# Editing a minibinder against a Crenobacter cavernae thioesterase

Target, a thioesterase from Crenobacter cavernae (possibly a single domain of it): MRPTCAHEARPRFLESPGYTELAAEGVGIIMTDTAAQYRAEAFHGDALTFELALADFHKYGFDLLYQEVDDKRGVEVARLKTGIVCFDYTRRKIARLPEGFARRFEQEQGGQV

Starting binder, 78 residues: GYFLEILESLREQMAESARKFIEAFKENGGEATVEREMIVIDPNGKVYPASEIEEILARERNVVVIMRQNFTFHPASQ

The two are predicted to dock like this:
């Protein structure tokens, strides 16, 4: 099932299961940089599909990939990449991504049925 | 436009995560500051300041916007 654009026009990683799991492990995050590419104009009332993926996992984080597609035209409206770095608030330093995190979230974004 | 709404949403999320981090750091006797940069890159690779983003988006496609946060940490004692 793919999300459609209603009152949820924007992805919110901070409300996602991925963020919730990191927080439960005592791991905070820092969003370092975002590259956003404007591909096509979208208009009010258009039906848009949002896809969110976690990728490029490494010892201390990953990239958050976001793609927006106009369902009627079948064209990409925008694509975005945001860098995520894990952080330990108590030790005040970059933290290691918890074991197994990448595997779990690859499955969730790759085809939940 | 709608692309600008997406950018604003992500900027707000970046700011929210930074705010939570800075407050937690301050509670533990330290101080952290954040410096933000935002630039626009057109299809030819030319860089523009963020103040021109709406004008550029009105006339260009495949524009890339870079939003960056740089943190500086200061320990509690001097």
């Amino acid at each position: 099932m793919r999300p459609t654009c209603a009152h949820e026009a924007r992805p919110r990683f901070l409300e996602s299961p991925g963020y919730t799991e990191l927080a439960a492990e005592g791991v905070g995050i820092i969003m370092t940089d975002t590259a956003a590419q404007y591909r096509a104009e979208a208009f009010h009332g258009d039906a848009l599909t949002f896809e969110l993926a976690l990728a490029d996992f490494h010892k201390y984080g990953f990239d958050l990939l976001y793609q927006e597609v106009d369902d009627k035209r079948g064209v990409e409206v925008a694509r975005l990449k945001t860098g995520i770095v894990c952080f330990d608030y108590t030790r005040r330093k970059i933290a290691r991504l918890p074991e197994g995190f990448a595997r779990r979230f690859e499955q969730e974004q790759g085809g939940q049925v | 436009g709608y692309f600008l709404e997406i950018l604003e949403s992500l900027r707000e999320q970046m700011a929210e995560s930074a705010r939570k981090f800075i407050e937690a750091f301050k509670e533990n006797g330290g101080e952290a500051t954040v410096e933000r940069e935002m630039i626009v890159i057109d299809p030819n690779g030319k860089v523009y300041p963020a103040s021109e983003i709406e004008e550029i988006l009105a006339r260009e496609r495949n524009v890339v916007v870079i939003m960056r946060q740089n943190f500086t940490f200061h320990p509690a004692s001097q």

The site runs along the target strand from Ile29 to Tyr38 and takes in neighbouring strands and loops. The binder's third strand pairs with it through backbone hydrogen bonds, while its first helix lies alongside, reaching from target Ala42 and Leu48 to target Tyr89 and Arg92.

All structures and binding changes here are computed, and none is confirmed by measurement. Each step edits the reference, the best design so far.

## Step 1: p.Phe21Trp

With p.Phe21Trp introduced, predicted affinity holds about steady. Binder Phe21, in the first helix, rests against target Ile30, Phe87 and Tyr89. Tryptophan keeps the first two but loses Tyr89, and binder Phe73 leaves target Phe87. The larger ring seems to fit without adding anything, so the starting design remains the reference.

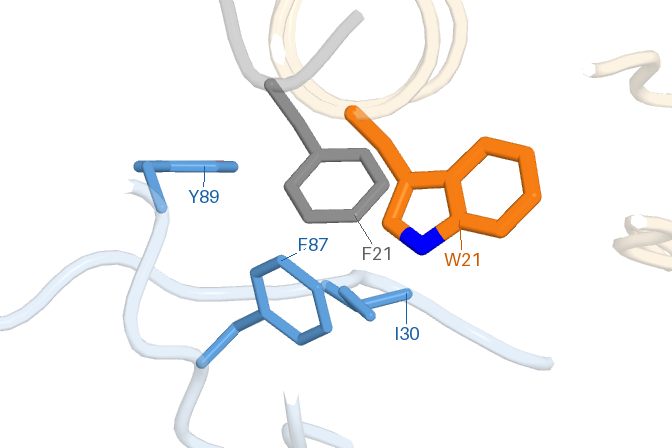
p.Phe21Trp beside target Ile30, Phe87 and Tyr89, with the old side chain gray, the new one orange and target residues blue. In every panel, a dashed line is a polar contact in that particular model; the text counts only contacts that most of the models share.

## Step 2: p.Val64Ile

Once p.Val64Ile is introduced, the modelled interaction persists essentially unaltered. Both side chains branch at the beta carbon, which suits the binder's pairing strand, and both lie against target Gln37. The extra carbon finds no new partner, and the edit is dropped.

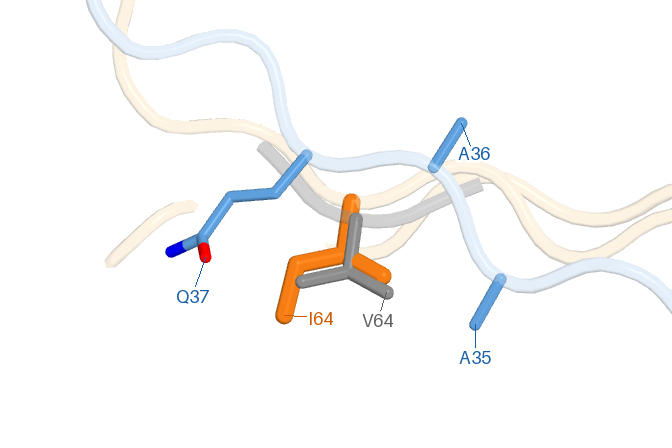
p.Val64Ile with target Ala35, Ala36 and Gln37.

## Step 3: p.Met14Tyr/p.Asn62Thr

The p.Met14Tyr/p.Asn62Thr variant's predicted grip is looser than before. In the binder helix, Met14 touches only target Met31, whereas tyrosine also reaches target Thr32, Asp33, Thr34 and Thr82 and hydrogen-bonds to the Asp33 backbone. On the binder strand, Thr62 still bonds to target Tyr38 but lacks asparagine's bond to target Arg39.

Binder Glu16 also loses its salt bridge to target Arg12. The bulky ring may displace the helix, though either edit could be responsible. Neither is kept.

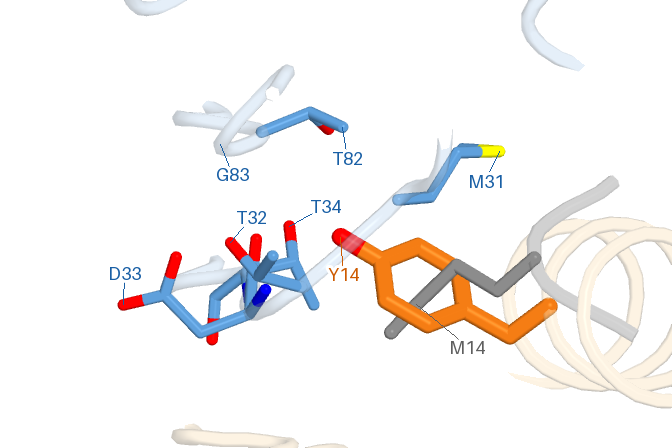
p.Met14Tyr with target Met31, Thr32, Asp33, Thr34 and Thr82.

## Step 4: p.Phe21Met

For p.Phe21Met, the computed result is a gain in binding over the reference. Methionine holds target Ile30 and Phe87 and gives up Tyr89, as tryptophan does. This time, however, binder Ser17 gains contact with target Ile29 and Ile30 and hydrogen-bonds to the target Met31 backbone. A slimmer, flexible side chain plausibly lets the helix settle closer. This variant becomes the reference.

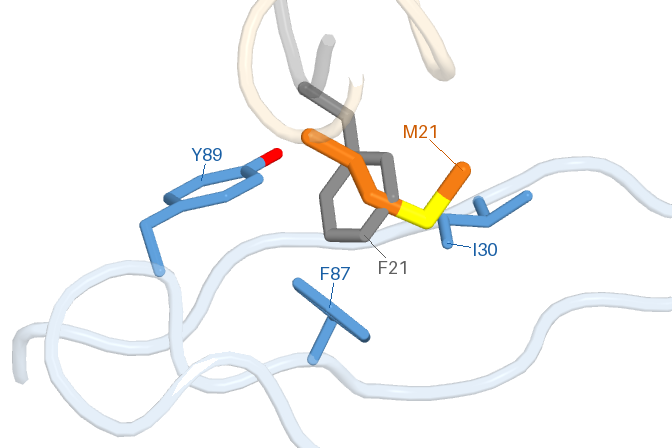
p.Phe21Met with target Ile30, Phe87 and Tyr89.

## Step 5: p.Gln69Val

Comparing p.Gln69Val with the reference, predicted binding favors the reference. Binder Gln69 hydrogen-bonds to the target Met31 backbone and pairs, main chain to main chain, with target Thr32. Valine only grazes this stretch, and the binder Glu16 salt bridge disappears too. A nonpolar side chain cannot replace an amide's hydrogen bond, and that loss may loosen the local pairing. Gln69 stays.

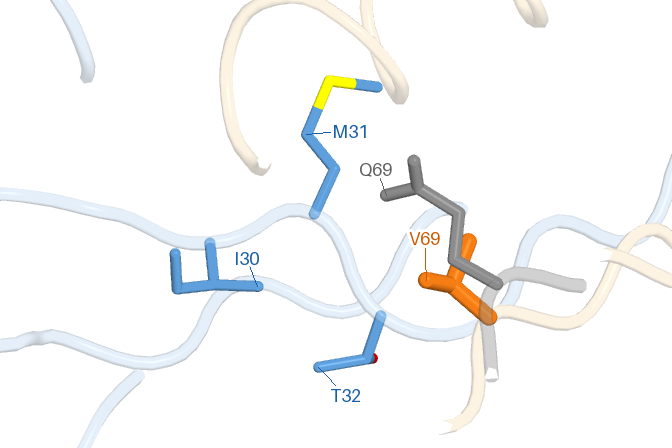
p.Gln69Val with target Ile30, Met31 and Thr32.

## Step 6: p.Asn62Trp/p.Met67Arg

The edits p.Asn62Trp/p.Met67Arg lower the binder's expected affinity. Tryptophan leans on target Gln37 but forfeits the backbone pairing with target Tyr38. Arginine keeps the backbone bond to target Thr34 but loses methionine's packing there, and binder Phe3 slips off target Ala78. Disturbing the strand at two points probably costs more than the new contacts return. The two effects cannot be separated, and both edits are dropped.

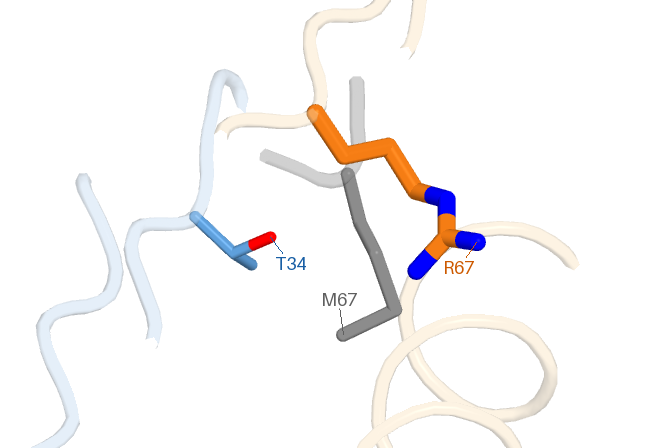
p.Met67Arg with target Thr34.

## Step 7: p.Phe3Met

With p.Phe3Met introduced, predicted affinity falls sharply. Binder Phe3, at the start of the first helix, nestles among target Ala36, Gln37, Tyr38 and Ala78. With methionine, the binder has no reliable placement, so new contacts cannot be read. This lone edit suggests that hydrophobicity is not enough here: the hollow beside two small alanines appears to need a flat, rigid ring. The reference stands.

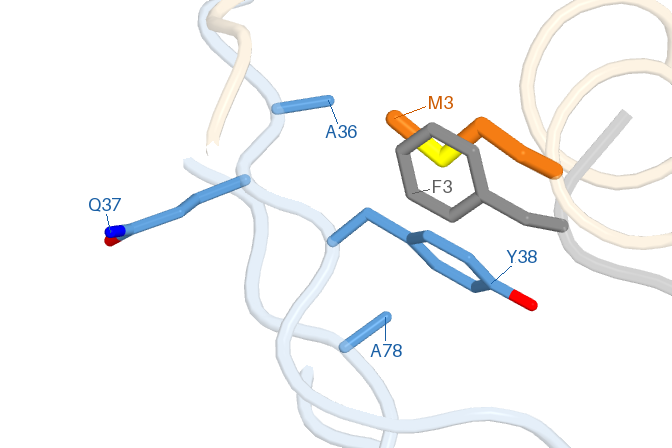
p.Phe3Met with target Ala36, Gln37, Tyr38 and Ala78.

## Step 8: p.Phe3Tyr/p.Met67His

Once p.Phe3Tyr/p.Met67His is introduced, the modelled interaction weakens greatly. The complex is too uncertain to show what replaces the binder's Phe3 packing or its Met67 contact with target Thr34. Tyrosine retains the ring but may bury a hydroxyl without a partner, while histidine makes the strand more polar. Either could contribute, and neither is kept.

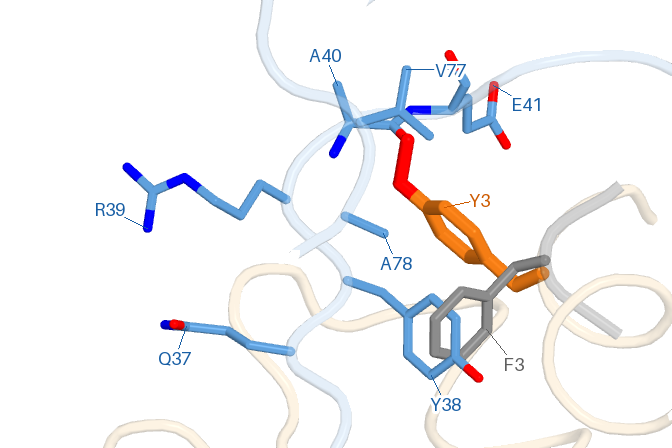
p.Phe3Tyr with target Gln37, Tyr38, Arg39, Ala40, Glu41, Val77 and Ala78.

## Step 9: p.Phe3Leu/p.Asn28Leu

The p.Phe3Leu/p.Asn28Leu variant's predicted grip is far looser than before, and no trustworthy arrangement emerges. Both ends of the binder helix change. Leu3 is smaller than the ring it replaces, and Leu28 lacks the amide with which asparagine can bond to target Arg92. Position 3 is the likelier cause given step 7, but it is not isolated here. Both edits are discarded.

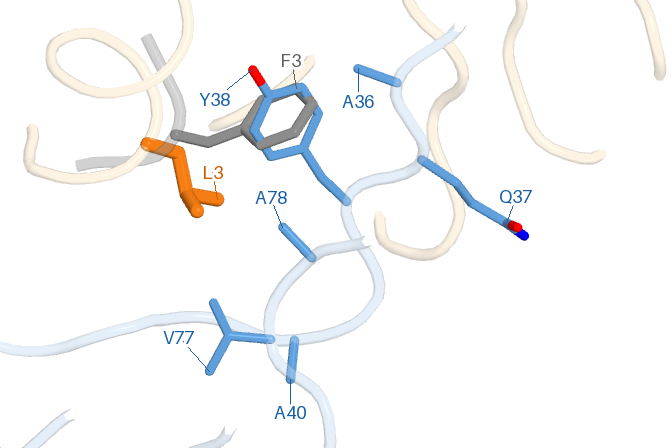
p.Phe3Leu with target Ala36, Gln37, Tyr38, Ala40, Val77 and Ala78.

## Step 10: p.Met21Ala/p.Val63Thr

For p.Met21Ala/p.Val63Thr, computed binding improves on the reference. Small as it is, binder Ala21 still touches target Ile30 and Phe87. Thr63 keeps valine's branched shape and its backbone pairing with target Tyr38.

New hydrogen bonds link binder Gln13, Ala24 and Asn62 to target Pro11, Arg92 and Gln37, respectively, although the binder Glu16 salt bridge is lost. Closer seating of the helix would fit step 4, but threonine may share the credit. Both edits enter the reference.

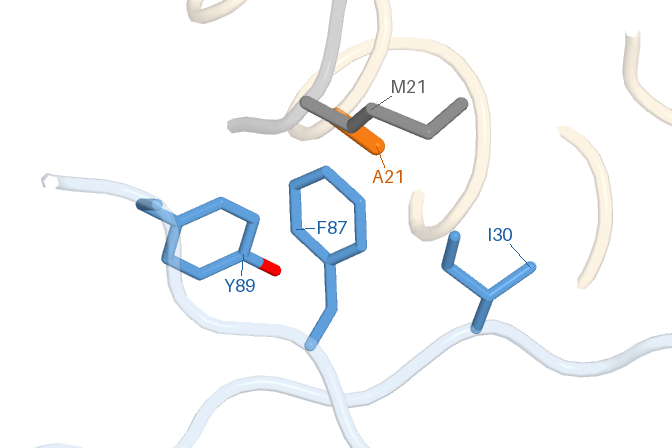
p.Met21Ala with target Ile30, Phe87 and Tyr89.

## Step 11: p.Ser17Thr

Between p.Ser17Thr and the reference, predicted binding is about tied. Threonine preserves the binder helix's hydrogen bond to the target Met31 backbone and extends its packing from target Ile30 to Ile29 and Met31. Binder Glu5 and Ala24 lose their bonds to target Arg10 and Arg92, perhaps offsetting this. Either small hydroxyl residue appears to serve, and Ser17 stays.

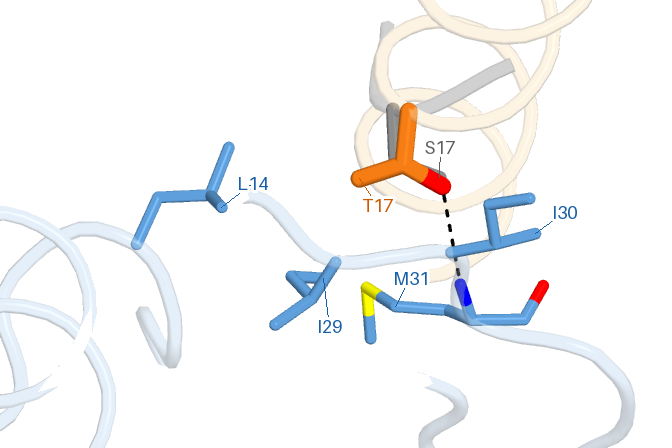
p.Ser17Thr with target Leu14, Ile29, Ile30 and Met31.

## Step 12: p.Arg68Gly/p.Phe73Arg

The edits p.Arg68Gly/p.Phe73Arg greatly reduce expected affinity and leave the binder's position unresolved. In the reference, binder Arg68 lies against target Asp33, while binder Phe73 only brushes target Ile30. Glycine removes a side chain and tends to destabilize strands, and Arg73 brings charge near a hydrophobic patch. Either might upset the pairing strand, and the reference is unchanged.

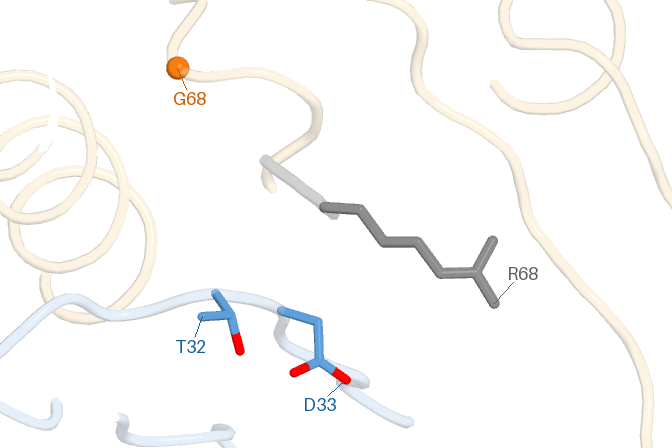
p.Arg68Gly with target Thr32 and Asp33, the variant overlaid on the earlier design's pose.

## Step 13: p.Lys20Arg/p.Gln69Asn

With p.Lys20Arg/p.Gln69Asn introduced, predicted affinity stays about level. In the binder helix, Arg20 trades lysine's contact with target Tyr89 for packing against target Leu14 and a hydrogen bond to target Tyr19. Binder Asn69 loses some packing on target Thr32 but keeps the bonds to target Met31 and Thr32 that valine lacks. This suggests that the amide matters more than its reach. The pair is not carried forward.

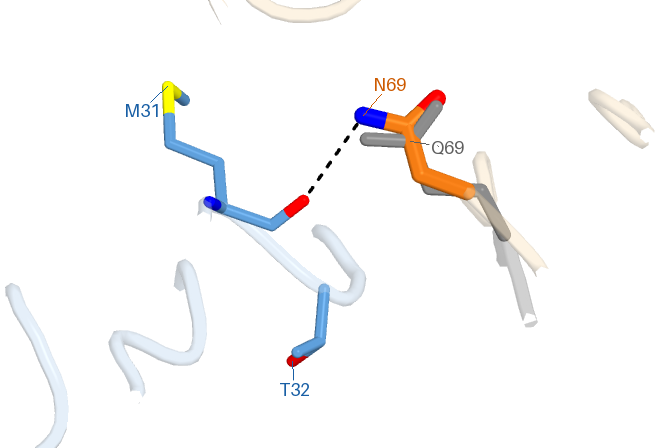
p.Gln69Asn with target Met31 and Thr32.

## Step 14: p.Phe3Ile/p.Phe73Leu

Once p.Phe3Ile/p.Phe73Leu is introduced, the modelled interaction weakens severely, with no dependable binding geometry. Binder Phe73 scarcely meets the target, so suspicion falls mainly on Ile3. Its compact, branched shape is unlikely to fill the space against target Tyr38 and Ala78 as a ring does. Neither edit is kept.

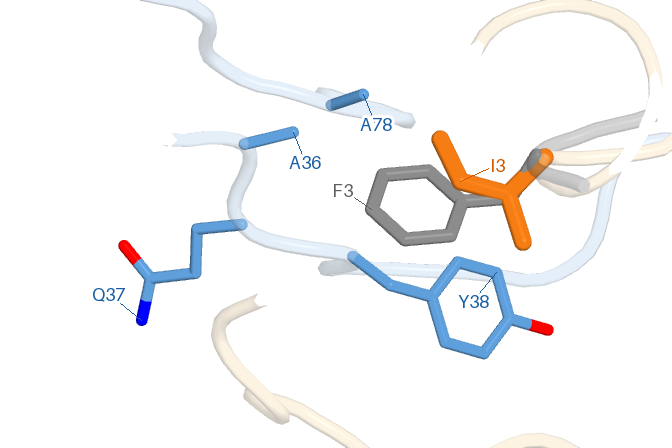
p.Phe3Ile with target Ala36, Gln37, Tyr38 and Ala78.

## Step 15: p.Gln13Glu/p.Lys20Pro

The p.Gln13Glu/p.Lys20Pro variant's predicted grip is tighter than before. Like glutamine, binder Glu13 packs against target Arg12, Leu14 and Met31 and bonds to the backbone of target Phe13 and Leu14, though it drops the bond to target Pro11. Binder Pro20 keeps lysine's contact with target Tyr89.

Binder Glu16 regains its salt bridge to target Arg12, and binder Ser17 and Ala21 reach target Leu14 and Tyr89, respectively. A carboxylate is a good acceptor for backbone NH groups, and a more negative helix may suit the nearby arginine. Proline usually strains a helix, and its own effect is unknown. Both edits join the reference.

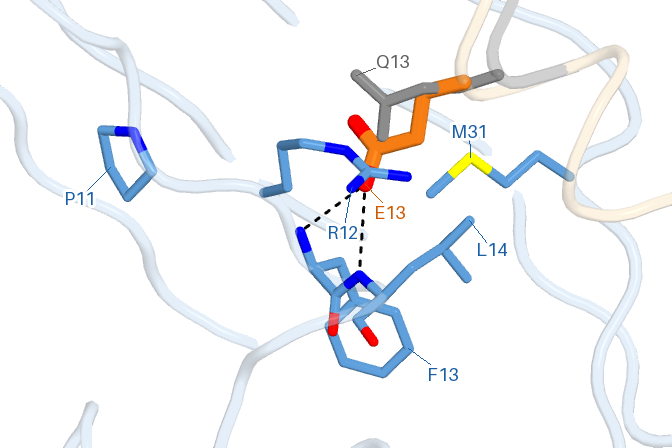
p.Gln13Glu with target Pro11, Arg12, Phe13, Leu14 and Met31.

## Step 16: p.Glu13Asn/p.Leu57Thr

For p.Glu13Asn/p.Leu57Thr, the computed result is a large loss of binding relative to the reference. The shorter Asn13 touches and bonds to target Pro11, abandoning the Phe13 and Leu14 backbone, and the binder Glu16 salt bridge breaks. In the binder's second helix, Thr57 hardly reaches target Tyr38, which leucine covers. Lost reach at either position could explain the drop, and neither edit is retained.

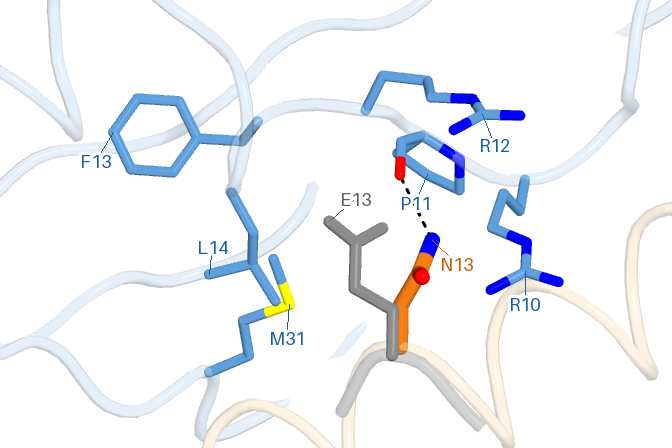
p.Glu13Asn with target Arg10, Pro11, Arg12, Phe13, Leu14 and Met31.

## Step 17: p.Phe25Val/p.Phe73Leu

Set against the reference, p.Phe25Val/p.Phe73Leu is roughly even in predicted binding. Binder Val25 largely gives up phenylalanine's contact with target Arg92. Binder Leu73 skims target Phe87, where the ring has no stable contact. Both positions look peripheral, which supports Ile3 as the cause in step 14. The reference stays.

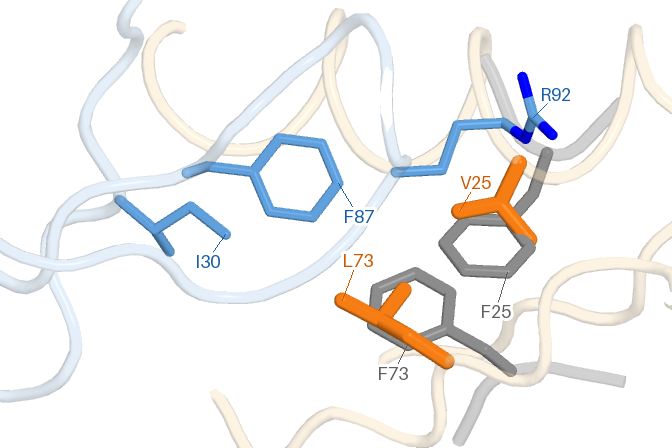
p.Phe25Val/p.Phe73Leu with target Ile30, Phe87 and Arg92.

## The resulting design

The best design is the step 15 variant: GYFLEILESLREEMAESARPAIEAFKENGGEATVEREMIVIDPNGKVYPASEIEEILARERNTVVIMRQNFTFHPASQ

It differs from the start by p.Gln13Glu/p.Lys20Pro/p.Phe21Ala/p.Val63Thr. Its predicted binding is far better, and its interface is modelled with confidence.

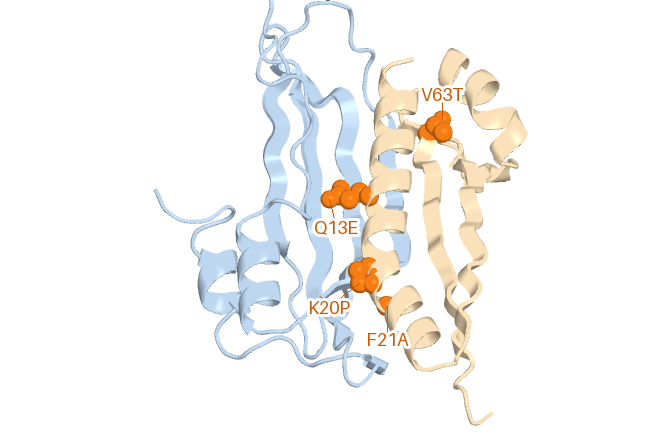
The whole final complex, with the target pale blue, the binder pale orange and side chains that differ from the start as orange spheres.

## What this target wants

The predictions favor a binder strand that pairs with target Thr32, Thr34, Ala36 and Tyr38. Binder Asn62 and an amide at position 69 suit its ends, Met67 is worth keeping, and small branched residues work at 63 and 64. Valine at 69 is disfavored, as are the combinations that put glycine at 68, arginine or histidine at 67, or tryptophan or threonine at 62.

On the binder helix, they favor phenylalanine at position 3, beside target Tyr38 and Ala78, since every variant replacing it suffers a large predicted loss. Position 13 appears to want a long polar side chain that reaches the backbone of target Phe13 and Leu14, with glutamate in the best design. Position 17 suits a small hydroxyl residue facing target Met31, and position 21 a slim or small nonpolar one against target Ile30 and Phe87.

More tentatively, they favor keeping binder Leu57 against target Tyr38 and avoiding a bulky ring at position 14, while positions 25 and 73 tolerate smaller hydrophobic residues. Across the helix, close fit and hydrogen bonds to the target backbone appear to count for more than added bulk.